# Minibinder design against a putative spotted fever group ATPase

The binder covered a largely hydrophobic surface of β-strands, loops and short helices on a putative ATPase from the spotted fever group, possibly a single domain of the protein. All structures and effects on binding described here came from computation, without any laboratory test.

Target sequence: MVIFGLYYLRDKQKREVDLVITKDNQPWILVEAKVSDSTVSSSLKYFHELLKPEFSFQVIQNKQAISGSCFDKPGLWIVPAITFLSQLV

Starting binder, 71 residues: QKLSFEEQLKKIFGDDDYLSKEYPKKIEKLFKKYGNKEKEALKKPKKASEKEYKEILKYLVYAKLKKKNNQ

In silico complex, binder last:
Amino acid sequence: MVIFGLYYLRDKQKREVDLVITKDNQPWILVEAKVSDSTVSSSLKYFHELLKPEFSFQVIQNKQAISGSCFDKPGLWIVPAITFLSQLV
Amino acid sequence: QKLSFEEQLKKIFGDDDYLSKEYPKKIEKLFKKYGNKEKEALKKPKKASEKEYKEILKYLVYAKLKKKNNQ
């Protein structure tokens, strides 16, 4: 049986990630939320390299849904929020 | 043996760093605000602030994970 957890992350240097999703107590997905499309958050990239989750997503509110899976390949991706949410578990 | 997320944070940051916390009690407040409005919450409010967008996102992710944990 798989158990999921949900956390936020902020260190003393004020780097933060909006969501950390754990799967069986391991970091699985990091999520940084943005309203508009932008370059990858330096904090998201930092914690992606540090925690080595399977996925990291910068999810964009003002971005149209895409038809492809955002979970096909591990890595750090910029995706529409609606696509991420519709495909999450 | 795999370290838990909290154990990984302690290994990386030590005792002097800020640890993340689970969302359970804050999310219960968001359930009251958004309830059974998941479809409406996915629609982008015209005047939603980035703070409100982040709250909606947190609520929706938590709701999905809670459903899976209860299966």

At the start, the binder's helix 1 lay against target Tyr7, Pro27 and Leu50, and the following loop reached the strand around target Leu6. Helix 4 ran across target Phe4, Leu19, Ile21 and Leu85. Each variant was built from and compared with the parent sequence, meaning the best design up to that point. All changes were to the binder.

## 1. Ile12→Ala

Ile12→Ala left predicted binding about the same, and the parent sequence stayed. In helix 1, isoleucine had touched target Leu50, whereas alanine made no lasting contact. That hydrophobic contact appeared to be dispensable.

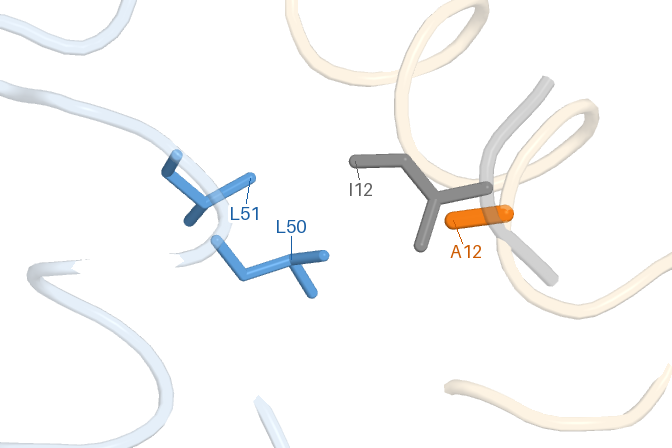
Ile12→Ala beside target Leu50 and Leu51, with the old side chain gray, the new one orange and target residues blue. Throughout, dashed lines are the polar contacts of just the one model drawn; the text follows the consensus of the predictions, so the two can differ.

## 2. Tyr53→Asp

Tyr53→Asp was predicted to diminish binding and was dropped. This helix 4 tyrosine had nestled among target Ala33, Lys34, Gln61 and Ala81 and hydrogen-bonded to the Val59 backbone. The variant could not be placed reliably, but a short, charged aspartate would plausibly replace neither the ring's bulk nor its reach.

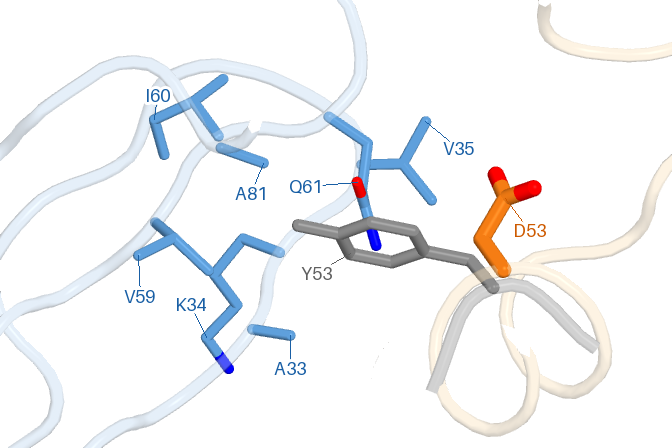
Tyr53→Asp among target Ala33, Lys34, Val59, Gln61 and Ala81.

## 3. Tyr23→Thr

Tyr23→Thr was predicted to boost binding and became the parent sequence. The loop tyrosine had contacted target Leu6, Tyr7, Tyr8, Asp18 and Leu19, while threonine had no consistent partner. However, binder Glu6 gained a hydrogen bond to target Tyr7, and binder Tyr18 paired backbones with target Arg10 and touched Lys12. Removing the ring may have let the loop settle more favorably along the strand.

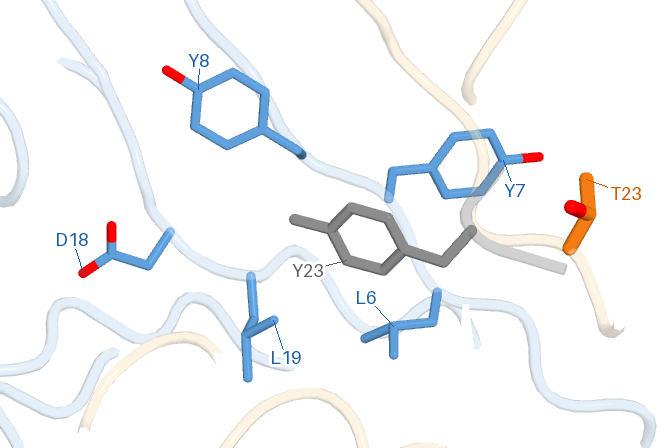
Tyr23→Thr near target Leu6, Tyr7, Tyr8, Asp18 and Leu19.

## 4. Ala41→Val

With Ala41→Val, the design ranked higher, and the change was kept. Both residues made a backbone hydrogen bond from helix 3 to target Gln61, so the contacts did not explain the gain.

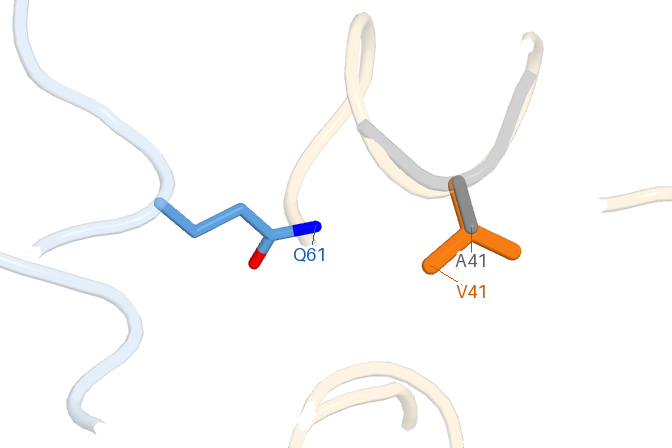
Ala41→Val beside target Gln61.

## 5. Pro45→Asp + Leu57→Gln

Pro45→Asp + Leu57→Gln was predicted to bind far worse and was discarded. In helix 3, proline's contacts with target Gln61 and Asn62 gave way to a backbone hydrogen bond to Gln61. In helix 4, Leu57 had rested on target Leu19 and Leu85, but glutamine touched only Ala33. A polar amide probably suited that hydrophobic patch poorly, though either change could have contributed.

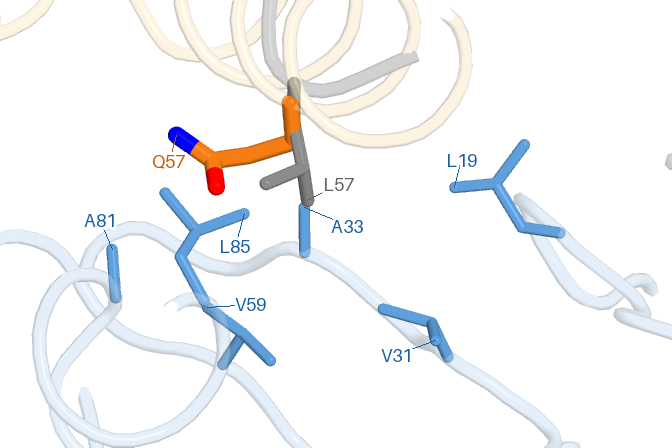
Leu57→Gln amid target Leu19, Ala33, Val59 and Leu85.

## 6. Leu19→Glu

Leu19→Glu ranked far lower, leaving the parent sequence in place. The loop leucine had lain against target Tyr7 and Leu9. Glutamate instead hydrogen-bonded to target Tyr8 and took over backbone pairing with Arg10 from binder Tyr18, while binder Asp17 paired with target Lys12. The loop seemed to have slipped along the strand, and its new bonds may not have repaid the lost hydrophobic contact.

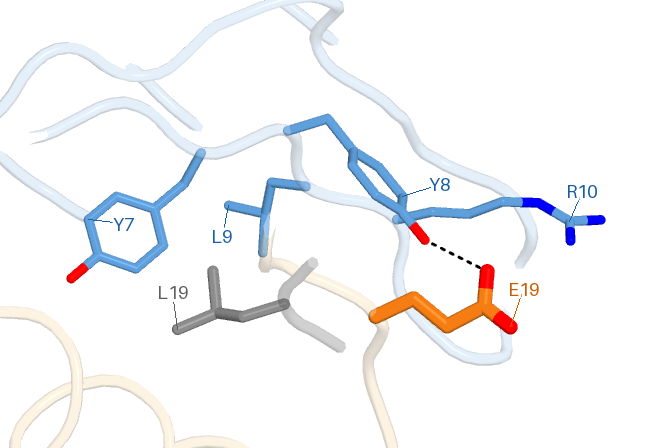
Leu19→Glu alongside target Tyr7, Tyr8, Leu9 and Arg10.

## 7. Leu42→Tyr + Lys68→Val

Leu42→Tyr + Lys68→Val was predicted to diminish binding and was not kept. Leu42 in helix 3 had only grazed target Gln61, whereas tyrosine reached Ile82 and Leu85. In helix 4, valine retained lysine's contacts with target Phe4 and Val89. Binder Leu57 lost touch with target Leu19, perhaps because the larger ring shifted the helices, but neither change was tested alone.

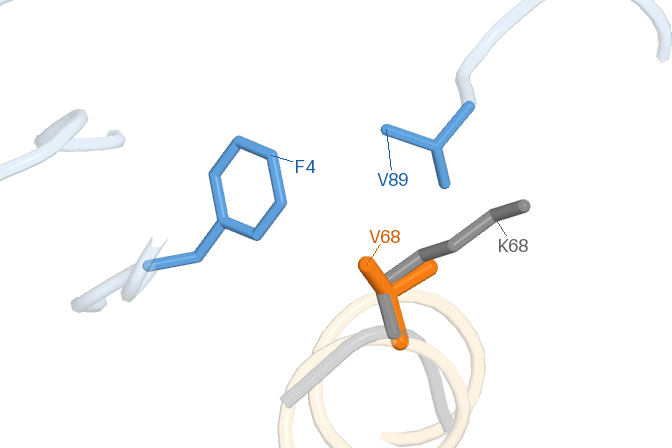
Lys68→Val next to target Phe4 and Val89.

## 8. Val41→Ala + Lys64→Arg

Val41→Ala + Lys64→Arg ranked lower and was set aside. Position 41 kept its backbone bond to target Gln61. Arginine in helix 4, like lysine, bonded to the target's Leu85 backbone and touched Leu85 and Leu88. The unchanged contacts offered no explanation, although undoing the gain of variant 4 probably played a part.

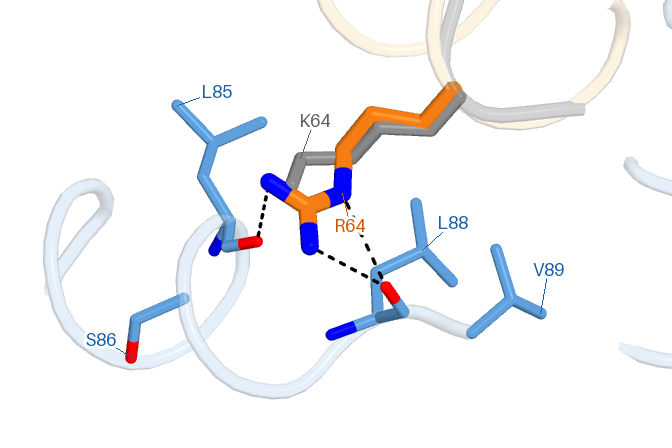
Lys64→Arg near target Leu85, Leu88 and Val89.

## 9. Leu19→Glu + Pro45→Ile

Leu19→Glu + Pro45→Ile was predicted to bind better, and both changes were carried forward. Glu19 again left target Tyr7 and Leu9 for Tyr8 and the Arg10 backbone, this time adding a salt bridge to Arg10. Ile45 traded proline's contacts with target Gln61 and Asn62 for a backbone hydrogen bond to Gln61.

Only Pro45→Ile separated this design from variant 6, so it made the difference when Glu19 was present. Replacing proline frees a backbone NH, which may have helped seat helix 3.

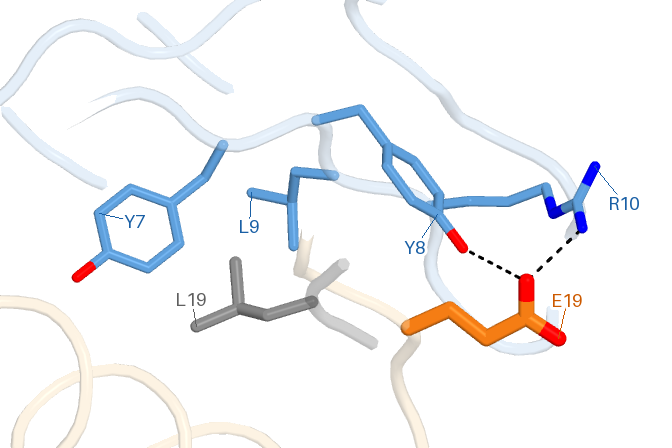
Leu19→Glu with target Tyr7, Tyr8, Leu9 and Arg10.

## 10. Tyr18→Asp

Predicted binding diminished with Tyr18→Asp, so tyrosine stayed. Its ring had leaned from the loop onto target Leu9, while aspartate found no stable partner. Helix 1 also lost contacts, including the bond from binder Gln8 to target Gln26. The ring may have both covered the leucine and steadied the neighboring helix.

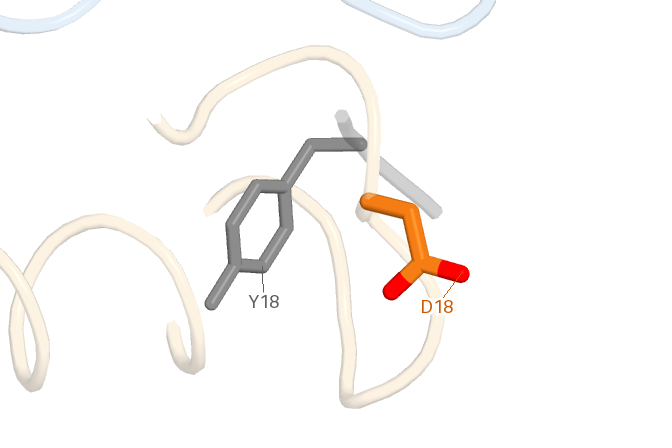
Tyr18→Asp, with the old binder laid onto the new pose and no target residue close enough to draw.

## 11. Glu22→Asp + Lys47→Ser

Glu22→Asp + Lys47→Ser ranked higher and became the parent sequence. In the loop, glutamate had merely brushed target Leu6 and Tyr8, whereas the shorter aspartate settled against Tyr8. In helix 3, serine gave up lysine's faint contact with target Gln61. Either change could have been responsible. The salt bridge from binder Glu19 to target Arg10 disappeared, suggesting it was not essential.

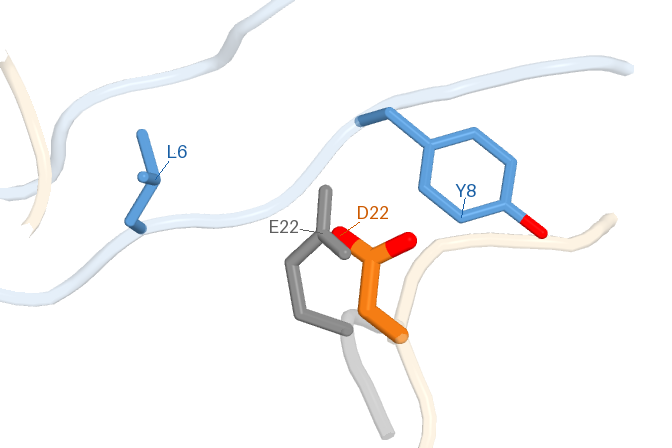
Glu22→Asp near target Leu6 and Tyr8.

## 12. Glu6→Phe

Glu6→Phe was predicted to diminish binding sharply and was dropped. Phenylalanine in helix 1 still touched target Tyr7 but could not reproduce glutamate's hydrogen bond to it. The bonds from binder Gln8 to target Gln26 and from binder Glu19 to target Tyr8 also vanished. A polar partner for Tyr7 apparently mattered more than an extra ring.

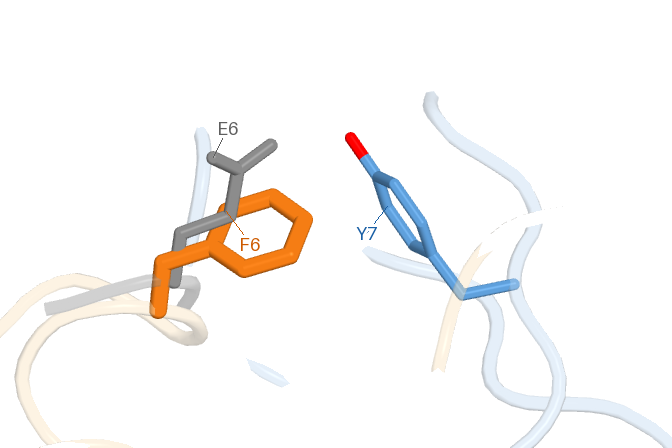
Glu6→Phe against target Tyr7.

## 13. Val61→Ile

The Val61→Ile variant was predicted to bind far worse, and valine was retained. It had sat in helix 4 among target Leu6, Leu19, Ile21 and Leu88. Isoleucine reached target Phe84 but lost Leu19, as did binder Leu57. The pocket seemed tight enough for one added methylene group to displace the helix.

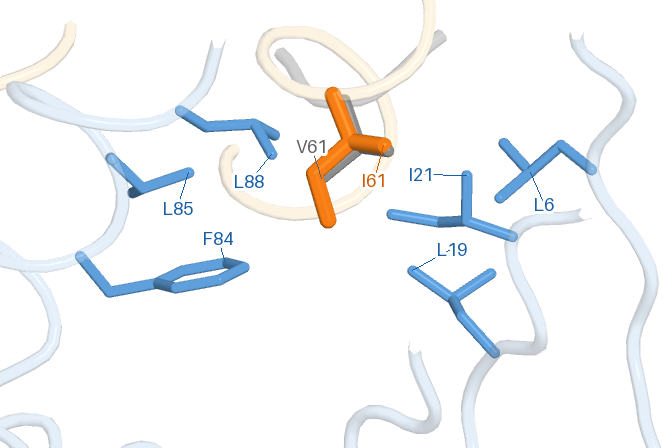
Val61→Ile among target Leu6, Leu19, Ile21, Phe84 and Leu88.

## 14. Glu19→Ser + Ser20→Asp

Glu19→Ser + Ser20→Asp ranked far lower and was discarded. Ser19 bonded to the target's Tyr8 backbone but lost glutamate's pairing with Arg10. Asp20 kept serine's pairing with target Tyr8 but no longer touched Tyr7. Binder Asp17 and Tyr18 also lost contacts with target Lys12 and Leu9, respectively, suggesting that the changes together loosened the loop.

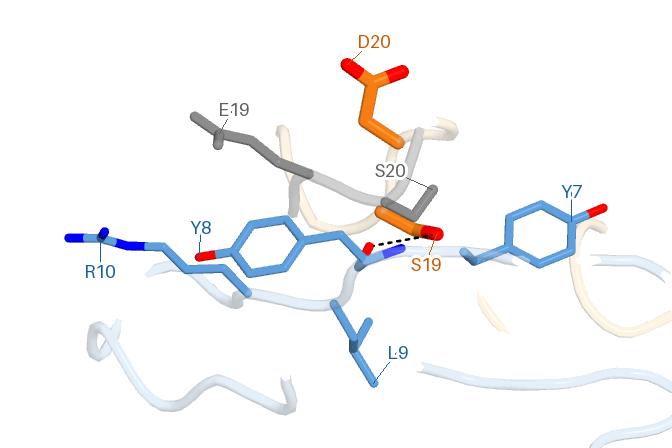
Glu19→Ser + Ser20→Asp along target Tyr7, Tyr8, Leu9 and Arg10.

## 15. Phe5→Ser + Ile45→Tyr

Phe5→Ser + Ile45→Tyr was predicted to bind much worse and was not adopted. Phe5 in helix 1 had filled a pocket formed by target Tyr7, Val20, Thr22, Pro27 and Leu51. Serine stayed near Thr22, bonding to the Asn25 and Gln26 backbones. Tyr45 kept the bond to target Gln61 and added contacts with Ala81 and Ile82. The emptied pocket was the likelier cause, though the changes were not separated.

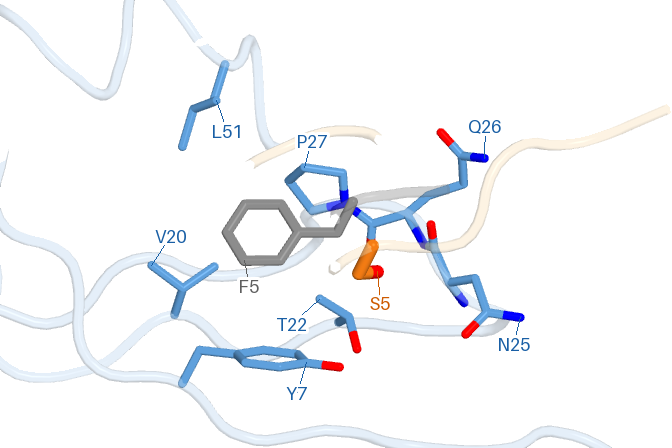
Phe5→Ser among target Tyr7, Val20, Thr22, Pro27 and Leu51.

## 16. Lys2→Gln + Val61→Gln

With Lys2→Gln + Val61→Gln, the ranking fell steeply, and the parent sequence stood. Lys2, near the N-terminus, had touched target Gln26, and Val61 had occupied the pocket beside target Leu6 and Ile21. No trustworthy complex emerged. Forcing a larger, polar side chain into that pocket was a plausible cause, but a role for Lys2→Gln could not be excluded.

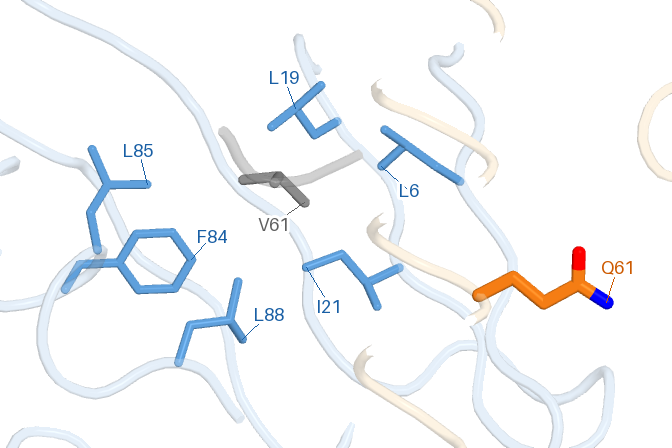
Val61→Gln near target Leu6, Leu19, Ile21 and Leu88, with the variant laid onto the earlier design's pose.

## 17. Lys64→Met

Lys64→Met was predicted to diminish binding, so lysine remained. Methionine preserved the contact with target Leu88 and added Val89, but lost the hydrogen bond to the Leu85 backbone. Lysine's amine may have capped the end of that target helix, which methionine cannot do.

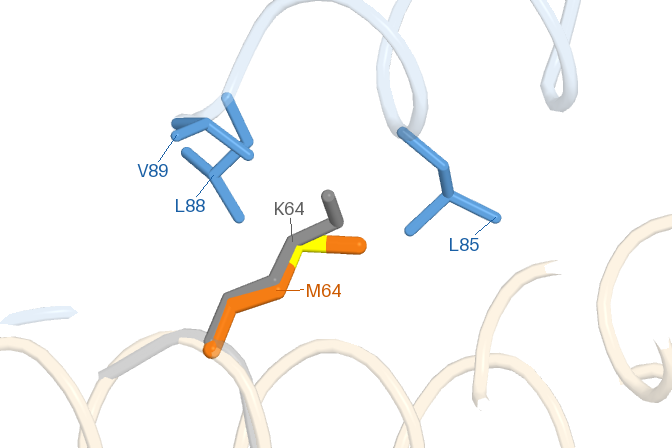
Lys64→Met beside target Leu85, Leu88 and Val89.

## 18. Ile12→Ser + Asp17→Leu

Ile12→Ser + Asp17→Leu ranked far lower and was dropped. Serine lost isoleucine's contact with target Leu50. In the loop, Asp17 had paired backbones with target Lys12, whereas leucine touched Asp11. Pairing with target Lys12 and Arg10 moved to binder Asp16 and Tyr18. Since alanine had been tolerated at position 12, this loop shift seemed the likelier cause, although serine could also have weakened helix 1.

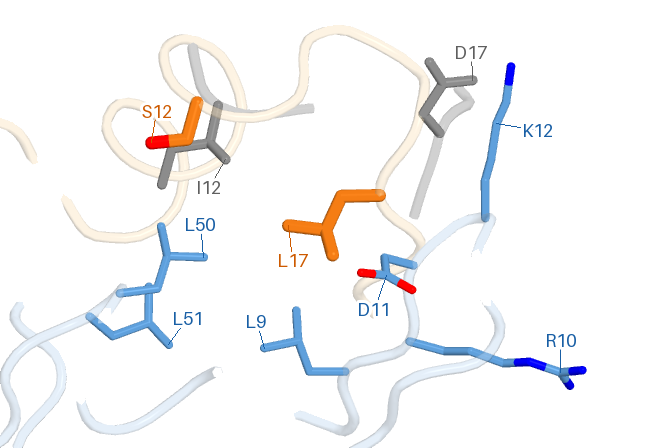
Ile12→Ser + Asp17→Leu near target Leu9, Arg10, Asp11, Lys12 and Leu50.

## The final design

Variant 11 was the best overall, carrying Leu19→Glu + Glu22→Asp + Tyr23→Thr + Ala41→Val + Pro45→Ile + Lys47→Ser. It was predicted to bind far better than the starting binder, and its interface was modelled with confidence.

Final sequence: QKLSFEEQLKKIFGDDDYESKDTPKKIEKLFKKYGNKEKEVLKKIKSASEKEYKEILKYLVYAKLKKKNNQ

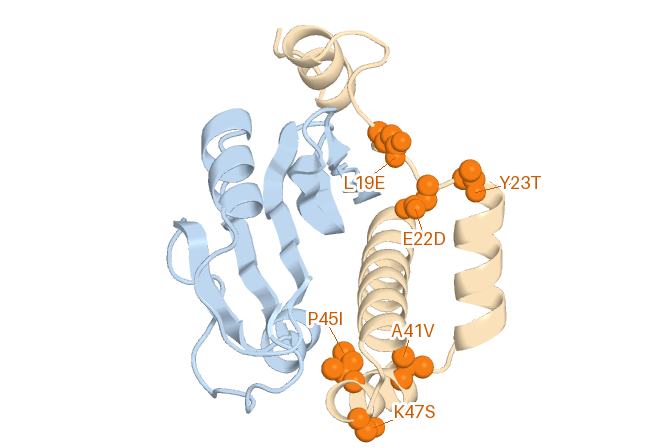
The final complex, with the target pale blue, the binder pale orange and side chains that differ from the start as orange spheres.

## What this target wants from a binder

The predictions favored hydrophobic anchors of the right size. In helix 4, these were Tyr53 near target Ala33 and Gln61, and Val61 in the pocket by target Leu6 and Ile21. Paired changes also pointed to Leu57 over target Leu19 and Leu85, and to Phe5 by target Val20 and Pro27.

Around these anchors, they favored Glu6 bonding to target Tyr7 and Lys64 bonding to the target's Leu85 backbone. The preferred loop paired its backbone with target Tyr8, Arg10 and Lys12, placed Tyr18 over target Leu9, and had threonine rather than tyrosine at position 23. Helix 3 did best with Val41 and Ile45 near target Gln61, and Glu19 was favored only alongside Ile45.

The predictions argued against polar residues at the anchors, extra bulk at position 61, and hydrophobic replacements for Glu6 or Lys64.